# Fitting a Minibinder to a Helical Face of Fructokinase

## The target and its site

The target is fructokinase, an enzyme that transfers a phosphate group from ATP to the sugar fructose. The sequence used here may be only one domain of it.

Target sequence: MNTPEITEALDALRARMVPGRRTILGIAGAPGSGKSTFAAWIRQQFEPGLAVVVPMDGFHLGNAIIDGTPLRQRKGAIDTFDAGGYLSLLRRLVRRDEPVVYAPEFRRAIDEPVAASIAIPADVPLVITEGNYLLVDQEPWKEVRAQLDEVWFVDTPQALRLSRLVERHMSFGMDWAAAVAWANGPDEANAVLIQATRPAADRIIPWD

The site is built mostly from helices. Ala159, Leu160, Leu162, Val166, Met170, Trp176, Ala177 and Val180 give it a largely nonpolar surface. Polar and charged groups lie among and around them: Gln158, Ser163, Glu167 and Asn184 in helices, and Asp175 and Asp208 in loops. Pro157, also in a loop, sits beside Gln158.

The binder is a 70-residue minibinder that meets this site with two helices.

Starting binder sequence: SKLRKSLLKQIEGFFEFVEMFSEYAYSEVKKAIEKGKSKEEIIKKVEEYLRLLERFSKLFEELLEKFKKQ

Computed backbone of the complex, before any changes:
């Protein structure tokens, strides 16, 4: 359950959904904001078979592409994603002319995207997609945004974001110094860009 | 010496986290006060931040215990 803002947003989403038409909802927010948890929570508010979550994270460039390049030190930044592939997937989801579309999923344990890991049948009326850069005012992200019916921006207190980022980095093997340095460096640089896109959101969601 | 350098690095990292977390937490509490949030809302927010800080402190104590055994 949650705040009146979240209850109102869900009510509006349900009212917007038209039988026979797919709704594609975007969830944006800075690193550590809890976008994935919120997207999963939204999906759980619908009966089985009525919603599916498609993370943008599955479109990370593979390590074979970024290893040995400057991009490695900036993994998670806007230019470390296959935005064109994501756009192509979203267009297929909008067209809804295939029995099932399969989306990639990012696997943290191996630090890689894995193809064809999420099934999106044509009869699923709600697709929830979550990602950092959905509201960026540059191509191809403008065209990504155009595929989405609405985008909600998850607002999370900076202390909570920091704690979540540090804990996550340590869970994947970083020590305290490395985890804090990453949260302050690449994560913060990405957050500055992403927070600047907040005014373009259709709704601001205070989340946890 | 290598062990000592490693310990110092972790201590520095932890106290950098505490400094930043506290600064951000206080900033958010100030914003809540400026927006006119209720006394109960403000206290709840502070309690949440204290619980998080306590959790991270416990994680660091576990690290120190590992260093004691080396």

In the starting model, helix 1 laid Phe14, Phe17, Met20, Phe21 and Tyr24 along the target, with Gln10 near one end and Glu28 near the other. Helix 2 added Tyr49, Leu52, Phe56 and Phe60, plus Arg55 in a salt bridge with the target's Glu167. Structures and outcomes alike were computed, not measured, so real binding could turn out differently.

Each variant below was built on the working design, meaning the best predicted design up to that point.

## Helix 1, from Gln10 to Tyr24

The first variant carried Q10I, near the start of helix 1. The substitution was predicted to leave the minibinder a much weaker binder, and the working design stayed as it was. Gln10 had hydrogen-bonded to the target's Asp175 and to the backbone of Trp176. No reliable pose was predicted for the variant, so its new contacts can't be read. A likely reason is that isoleucine, being nonpolar, cannot replace those hydrogen bonds.

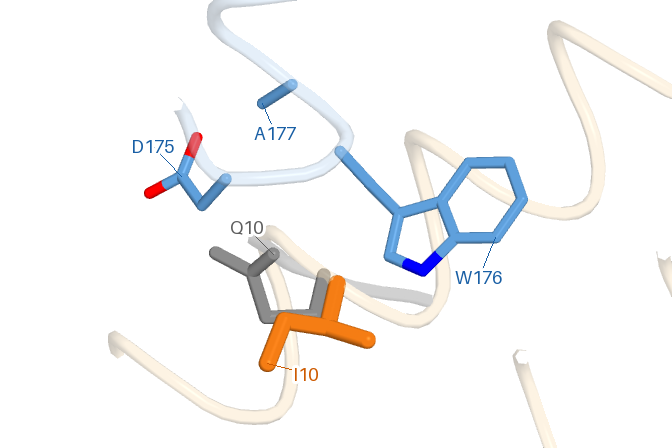
Close-up of Q10I laid onto the earlier design's pose, with the old side chain in gray, the new one in orange, and the target's Asp175, Trp176 and Ala177 in blue. Throughout, dashed lines are the polar contacts of just the one model drawn; a bond that most other predictions lack is treated as absent in the text.

Y24L came next, further along helix 1. The binder bearing it was predicted to engage the target more tightly than the working design did, so Leu24 was carried forward. Tyr24 had rested against the target's Gln158, Ala159 and Leu162, and Leu24 touched the same three. The gain may reflect a better match between a purely nonpolar side chain and the Ala159–Leu162 surface.

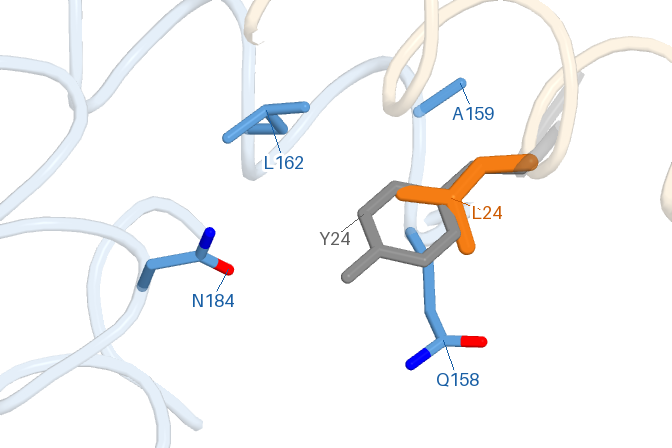
Close-up of Y24L beside the target's Gln158, Ala159, Leu162 and Asn184.

F17W enlarged an aromatic residue in the middle of helix 1. This substitution in the binder was expected to lower affinity for the target by a wide margin, and it was dropped. Phe17 had touched Leu162, Ser163, Val166 and Trp176. Trp17 kept three of these but exchanged Ser163 for Val180, and the neighboring Phe21 lost its own contact with Ser163. Tryptophan's extra bulk probably disturbed a fit that suited phenylalanine.

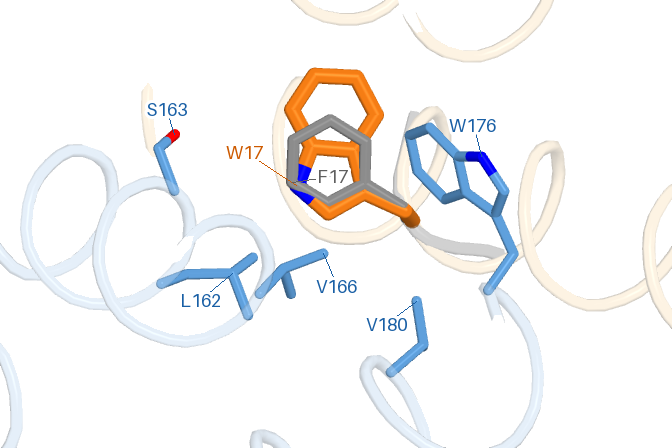
Close-up of F17W beside the target's Leu162, Ser163, Val166, Trp176 and Val180.

## The nonpolar center and the Asn184 edge

The next variant, F14H/L24A/L52F, changed two positions on helix 1 and one on helix 2. Its predicted affinity decreased sharply relative to the working design, which was kept. Before the change, Phe14 lay against the target's Trp176, Leu24 covered Gln158, Ala159 and Leu162, and Leu52 was only lightly in contact with Leu160 and Ser163. The variant gave no dependable pose to compare. Alanine's small size may have cost contact at position 24, but the three substitutions cannot be separated.

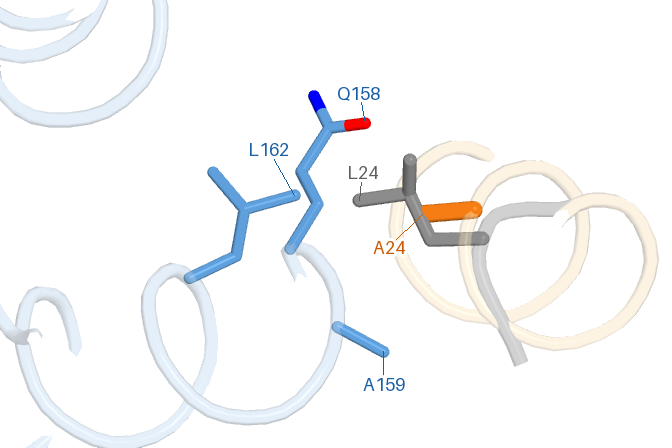
Close-up of L24A, one of this variant's substitutions, beside the target's Gln158, Ala159 and Leu162.

E16Q/A25S altered two helix 1 positions, and was predicted to leave the minibinder a weaker binder. It was not carried forward. Glu16 had touched the target's Val180 and hydrogen-bonded to Asn184; Gln16 kept only the first. Position 25 grazed Ala159 both before and after, while Tyr49 on helix 2 lost its contact with that residue. The missing hydrogen bond to Asn184 is a plausible contributor, though either substitution could be responsible.

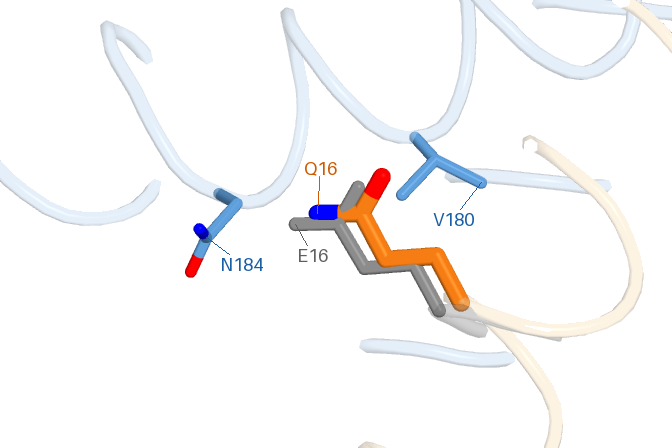
Close-up of E16Q beside the target's Val180 and Asn184.

K9E/F21Y/L24K brought new charge or polarity to three places on helix 1. The binder bearing it was predicted to engage the target far less tightly than the working design did, and it was set aside. Glu9 had a weaker contact with Ala177 than Lys9 had made. Tyr21 still met Ala159 and Ser163, and Lys24 still met Gln158, Ala159 and Leu162, but Phe17 lost Ser163. One possible reason is the charge that Lys24 placed against a mostly nonpolar patch; the shares of the other two substitutions are unknown.

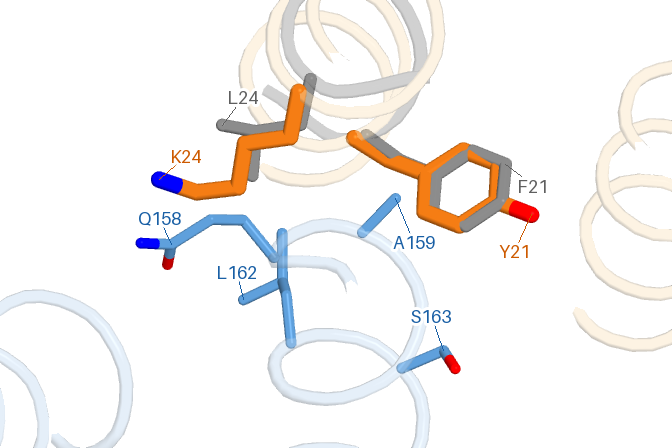
Close-up of F21Y and L24K beside the target's Gln158, Ala159, Leu162 and Ser163.

E16D/A25G returned to the same pair of positions as E16Q/A25S. Together these substitutions were expected to lower affinity for the target, and the working design stood. Asp16 had only a faint contact with Val180 and no hydrogen bond to Asn184, while Gly25, like Ala25, lightly touched Ala159. Aspartate keeps glutamate's negative charge but is shorter, so reach may matter here. The change at position 25 leaves that uncertain.

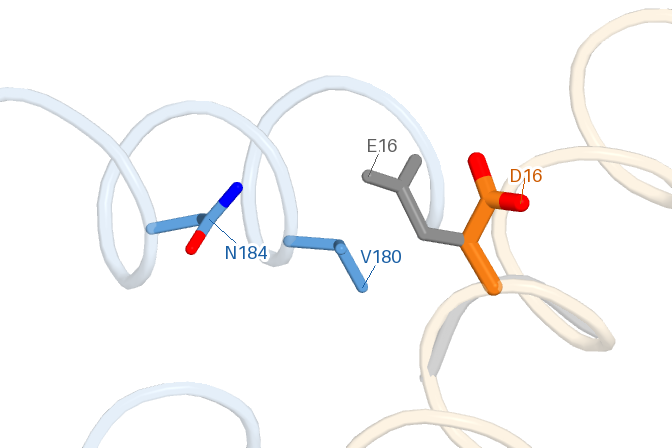
Close-up of E16D beside the target's Val180 and Asn184.

## The Trp176 end and the Pro157 end of helix 1

Q10N/E28D shortened one side chain near each end of helix 1 while keeping its chemical character. Predicted affinity increased relative to the working design, and both substitutions were carried forward. Gln10 had hydrogen-bonded to Asp175 and to the backbone of Trp176 and Ala177. Asn10 kept only the hydrogen bond to the Trp176 backbone, while touching both Asp175 and Trp176. Asp28 rested on Pro157 just as Glu28 had, and Lys9 lost Ala177. The contacts, fewer overall, do not explain the gain, nor do they show which substitution brought it.

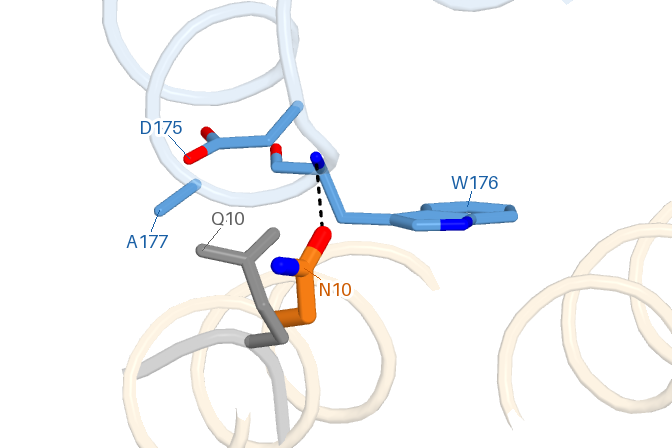
Close-up of Q10N beside the target's Asp175, Trp176 and Ala177.

N10F/F21L placed an aromatic ring at position 10 and removed one at position 21. It was predicted to leave the minibinder a much weaker binder, and was discarded. Asn10 had held the Trp176 backbone, and Phe21 had covered Ala159 and Ser163. The variant's pose was too uncertain to show what replaced these contacts. Phenylalanine's side chain cannot make the hydrogen bond that Asn10 made, which may account for part of the loss.

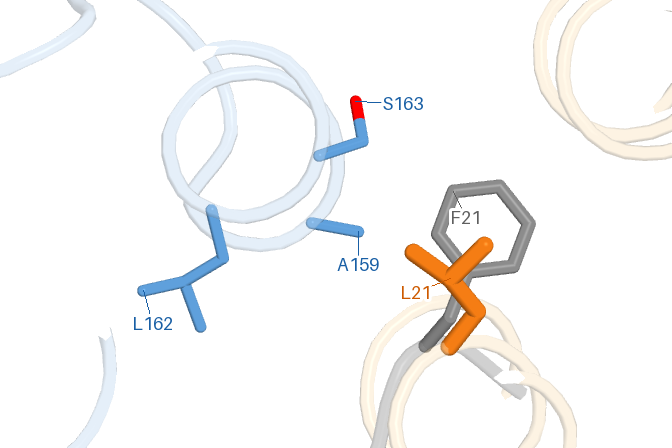
Close-up of F21L beside the target's Ala159, Leu162 and Ser163.

## Helix 2 opposite Ser163 and Trp176

L24I/F56Y paired a helix 1 substitution with one on helix 2. The binder bearing it was predicted to engage the target far less tightly than the working design did, so neither change was kept. Ile24 lost the contact with Leu162 that Leu24 had made. Phe56 had touched Ser163, Val166, Glu167 and Trp176; Tyr56 gained hydrogen bonds to Glu167 and the Ser163 backbone but lost Val166. The added hydroxyl may suit this largely nonpolar spot poorly despite its new partners, although Ile24 could equally be to blame.

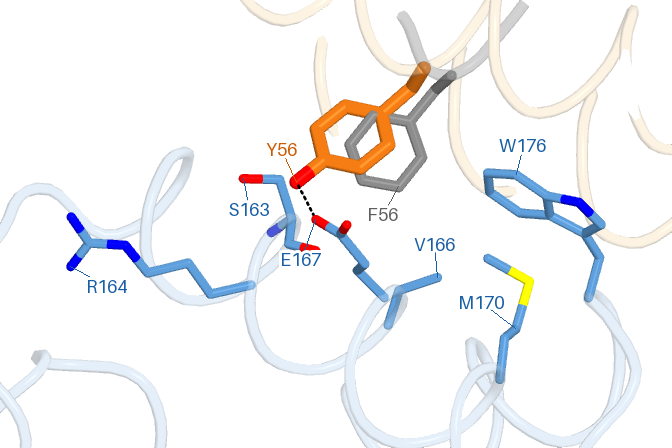
Close-up of F56Y beside the target's Ser163, Arg164, Val166, Glu167, Met170 and Trp176.

D28F/F60N changed the Pro157 end of helix 1 and the Trp176 side of helix 2. The pair was expected to lower affinity for the target greatly, and the working design was retained. Phe28 still rested on Pro157, but Asn60 kept only a trace of Phe60's contact with Trp176. A new salt bridge between the binder's Lys45 and the target's Asp208 did not make up the difference. Replacing an aromatic ring with a small polar group beside Trp176 is a reasonable suspect, not an isolated cause.

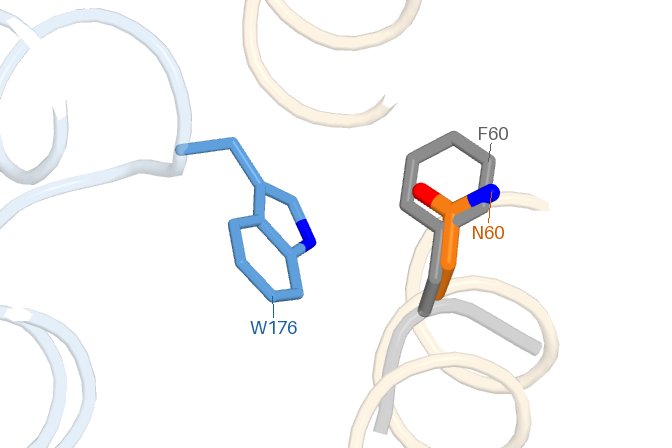
Close-up of F60N beside the target's Trp176.

D28E/L52H restored glutamate at position 28 and put histidine on helix 2. Predicted affinity decreased relative to the working design, and neither substitution was adopted. Glu28 still met Pro157. His52 touched Leu160 and Ser163 more firmly than Leu52 had, and hydrogen-bonded to Ser163, while Asn10 lost Asp175. These contacts, mostly gains, do not explain the decline.

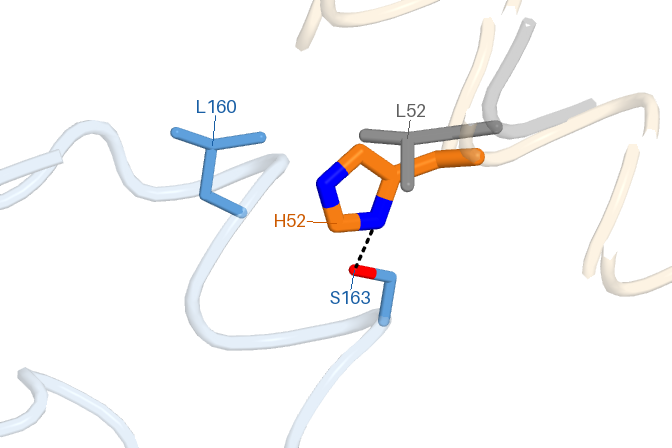
Close-up of L52H beside the target's Leu160 and Ser163.

K66E reversed a charge near the end of helix 2. It was predicted to leave the minibinder an equally good binder, and the working design kept its lysine. Neither Lys66 nor Glu66 had a lasting contact with the target, which fits the lack of effect.

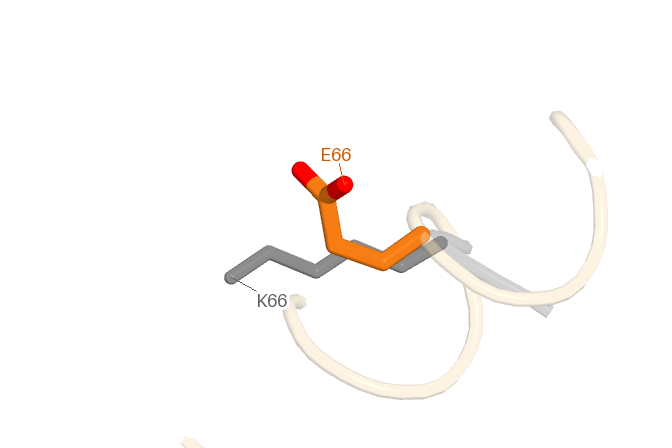
Close-up of K66E, where no target residue lies close enough to be drawn.

## Glu16, Leu24 and the flanking positions

E16L tested position 16 by itself. The binder bearing it was predicted to engage the target less tightly than the working design did, and Glu16 remained. In the current model Glu16 touched Val180 without the earlier hydrogen bond to Asn184, and Leu16 touched Val180 too. Leucine lacks glutamate's charge, which may matter at this edge, but the contacts themselves show no clear cause.

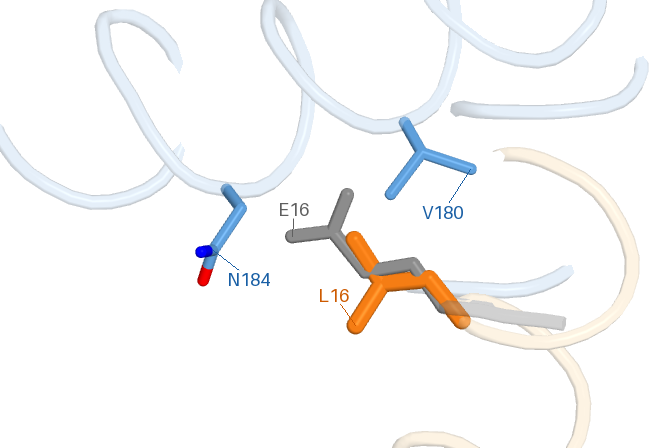
Close-up of E16L beside the target's Val180 and Asn184.

L24Y/Y49F put tyrosine back on helix 1 and removed a hydroxyl from helix 2. The two together were expected to lower affinity for the target, and were not kept. Tyr24 met the same Gln158, Ala159 and Leu162 as Leu24, while Phe49 held Ala159 and added Pro157. The result agrees with the earlier preference for leucine over tyrosine at position 24, though the effect of Phe49 is not separable.

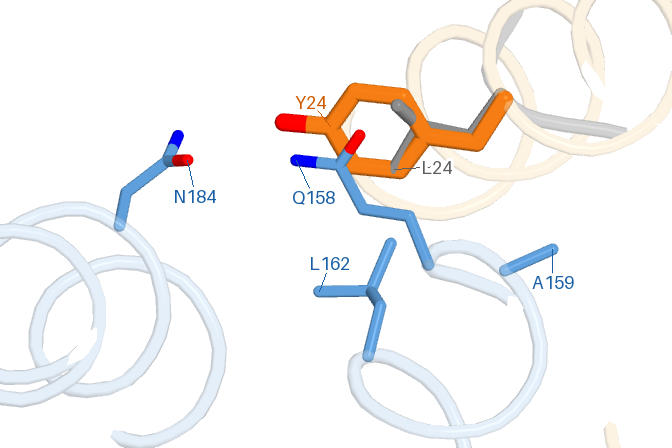
Close-up of L24Y beside the target's Gln158, Ala159, Leu162 and Asn184.

M20I/L59M/L63K changed one residue on helix 1 and two on helix 2. Predicted affinity increased relative to the working design, and all three substitutions were carried forward. Ile20 kept Met20's contact with Leu162 but lost Asn184. Met59 stayed in light contact with Met170 and Trp176 and added a slight one with Glu167; Lys63 still grazed Trp176. The binder's Glu48 again came near Asp208, a pairing of like charges. Nothing in these contacts explains the gain or singles out one substitution.

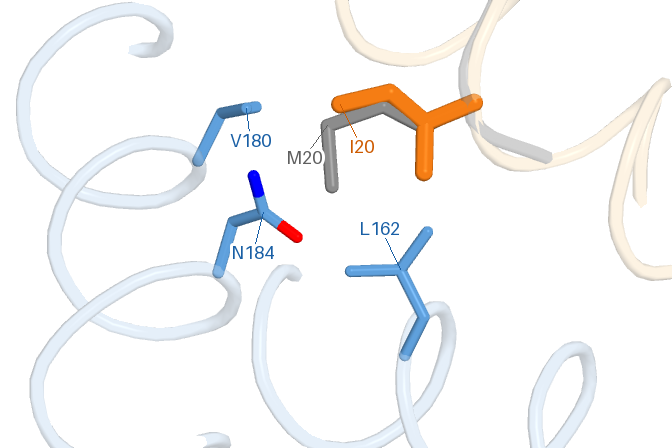
Close-up of M20I beside the target's Leu162, Val180 and Asn184.

That variant was the best design overall, and it was predicted to bind far better than the starting one. It differs from the start by Q10N, M20I, Y24L, E28D, L59M and L63K.

Final binder sequence: SKLRKSLLKNIEGFFEFVEIFSELAYSDVKKAIEKGKSKEEIIKKVEEYLRLLERFSKMFEEKLEKFKKQ

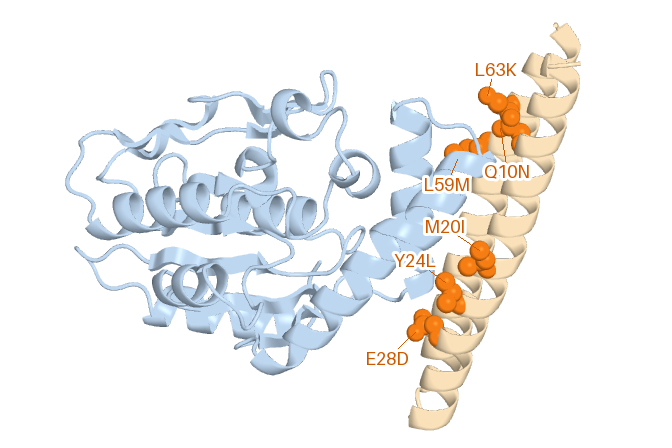
The whole final complex, with the target in pale blue, the binder in pale orange, and the side chains that differ from the start as orange spheres.

## What this target wants from a binder

The predictions favor a nonpolar, largely aromatic core flanked by selected polar groups. On helix 1, Phe17 is the best-supported aromatic, since tryptophan alone was predicted to be much worse. Phe14 and Phe21 on helix 1, and Phe56 and Phe60 on helix 2, also carry the core. Their replacements all fared badly, but always alongside other changes, so those preferences are less certain. Position 24 favors leucine: it was predicted to beat tyrosine directly, and alanine, lysine and isoleucine appeared only in weaker combinations.

Position 10 needs a polar side chain that can hydrogen-bond to the Trp176 backbone. Isoleucine alone looked very unfavorable there, and phenylalanine did no better in combination. Position 16 favors glutamate over leucine, and probably over glutamine and aspartate. Arg55, in its salt bridge with Glu167, is worth keeping, although it was never tested.

The things to avoid are oversized rings at position 17, nonpolar side chains at position 10, and, more tentatively, charge at position 24 or loss of the aromatic rings facing Trp176. Aspartate at 28, isoleucine at 20, methionine at 59 and lysine at 63 came with predicted gains, but their separate contributions remain unknown. Position 66 appears free to vary. Extra contacts or hydrogen bonds were not a reliable guide: several variants gained them and were still predicted to bind less well.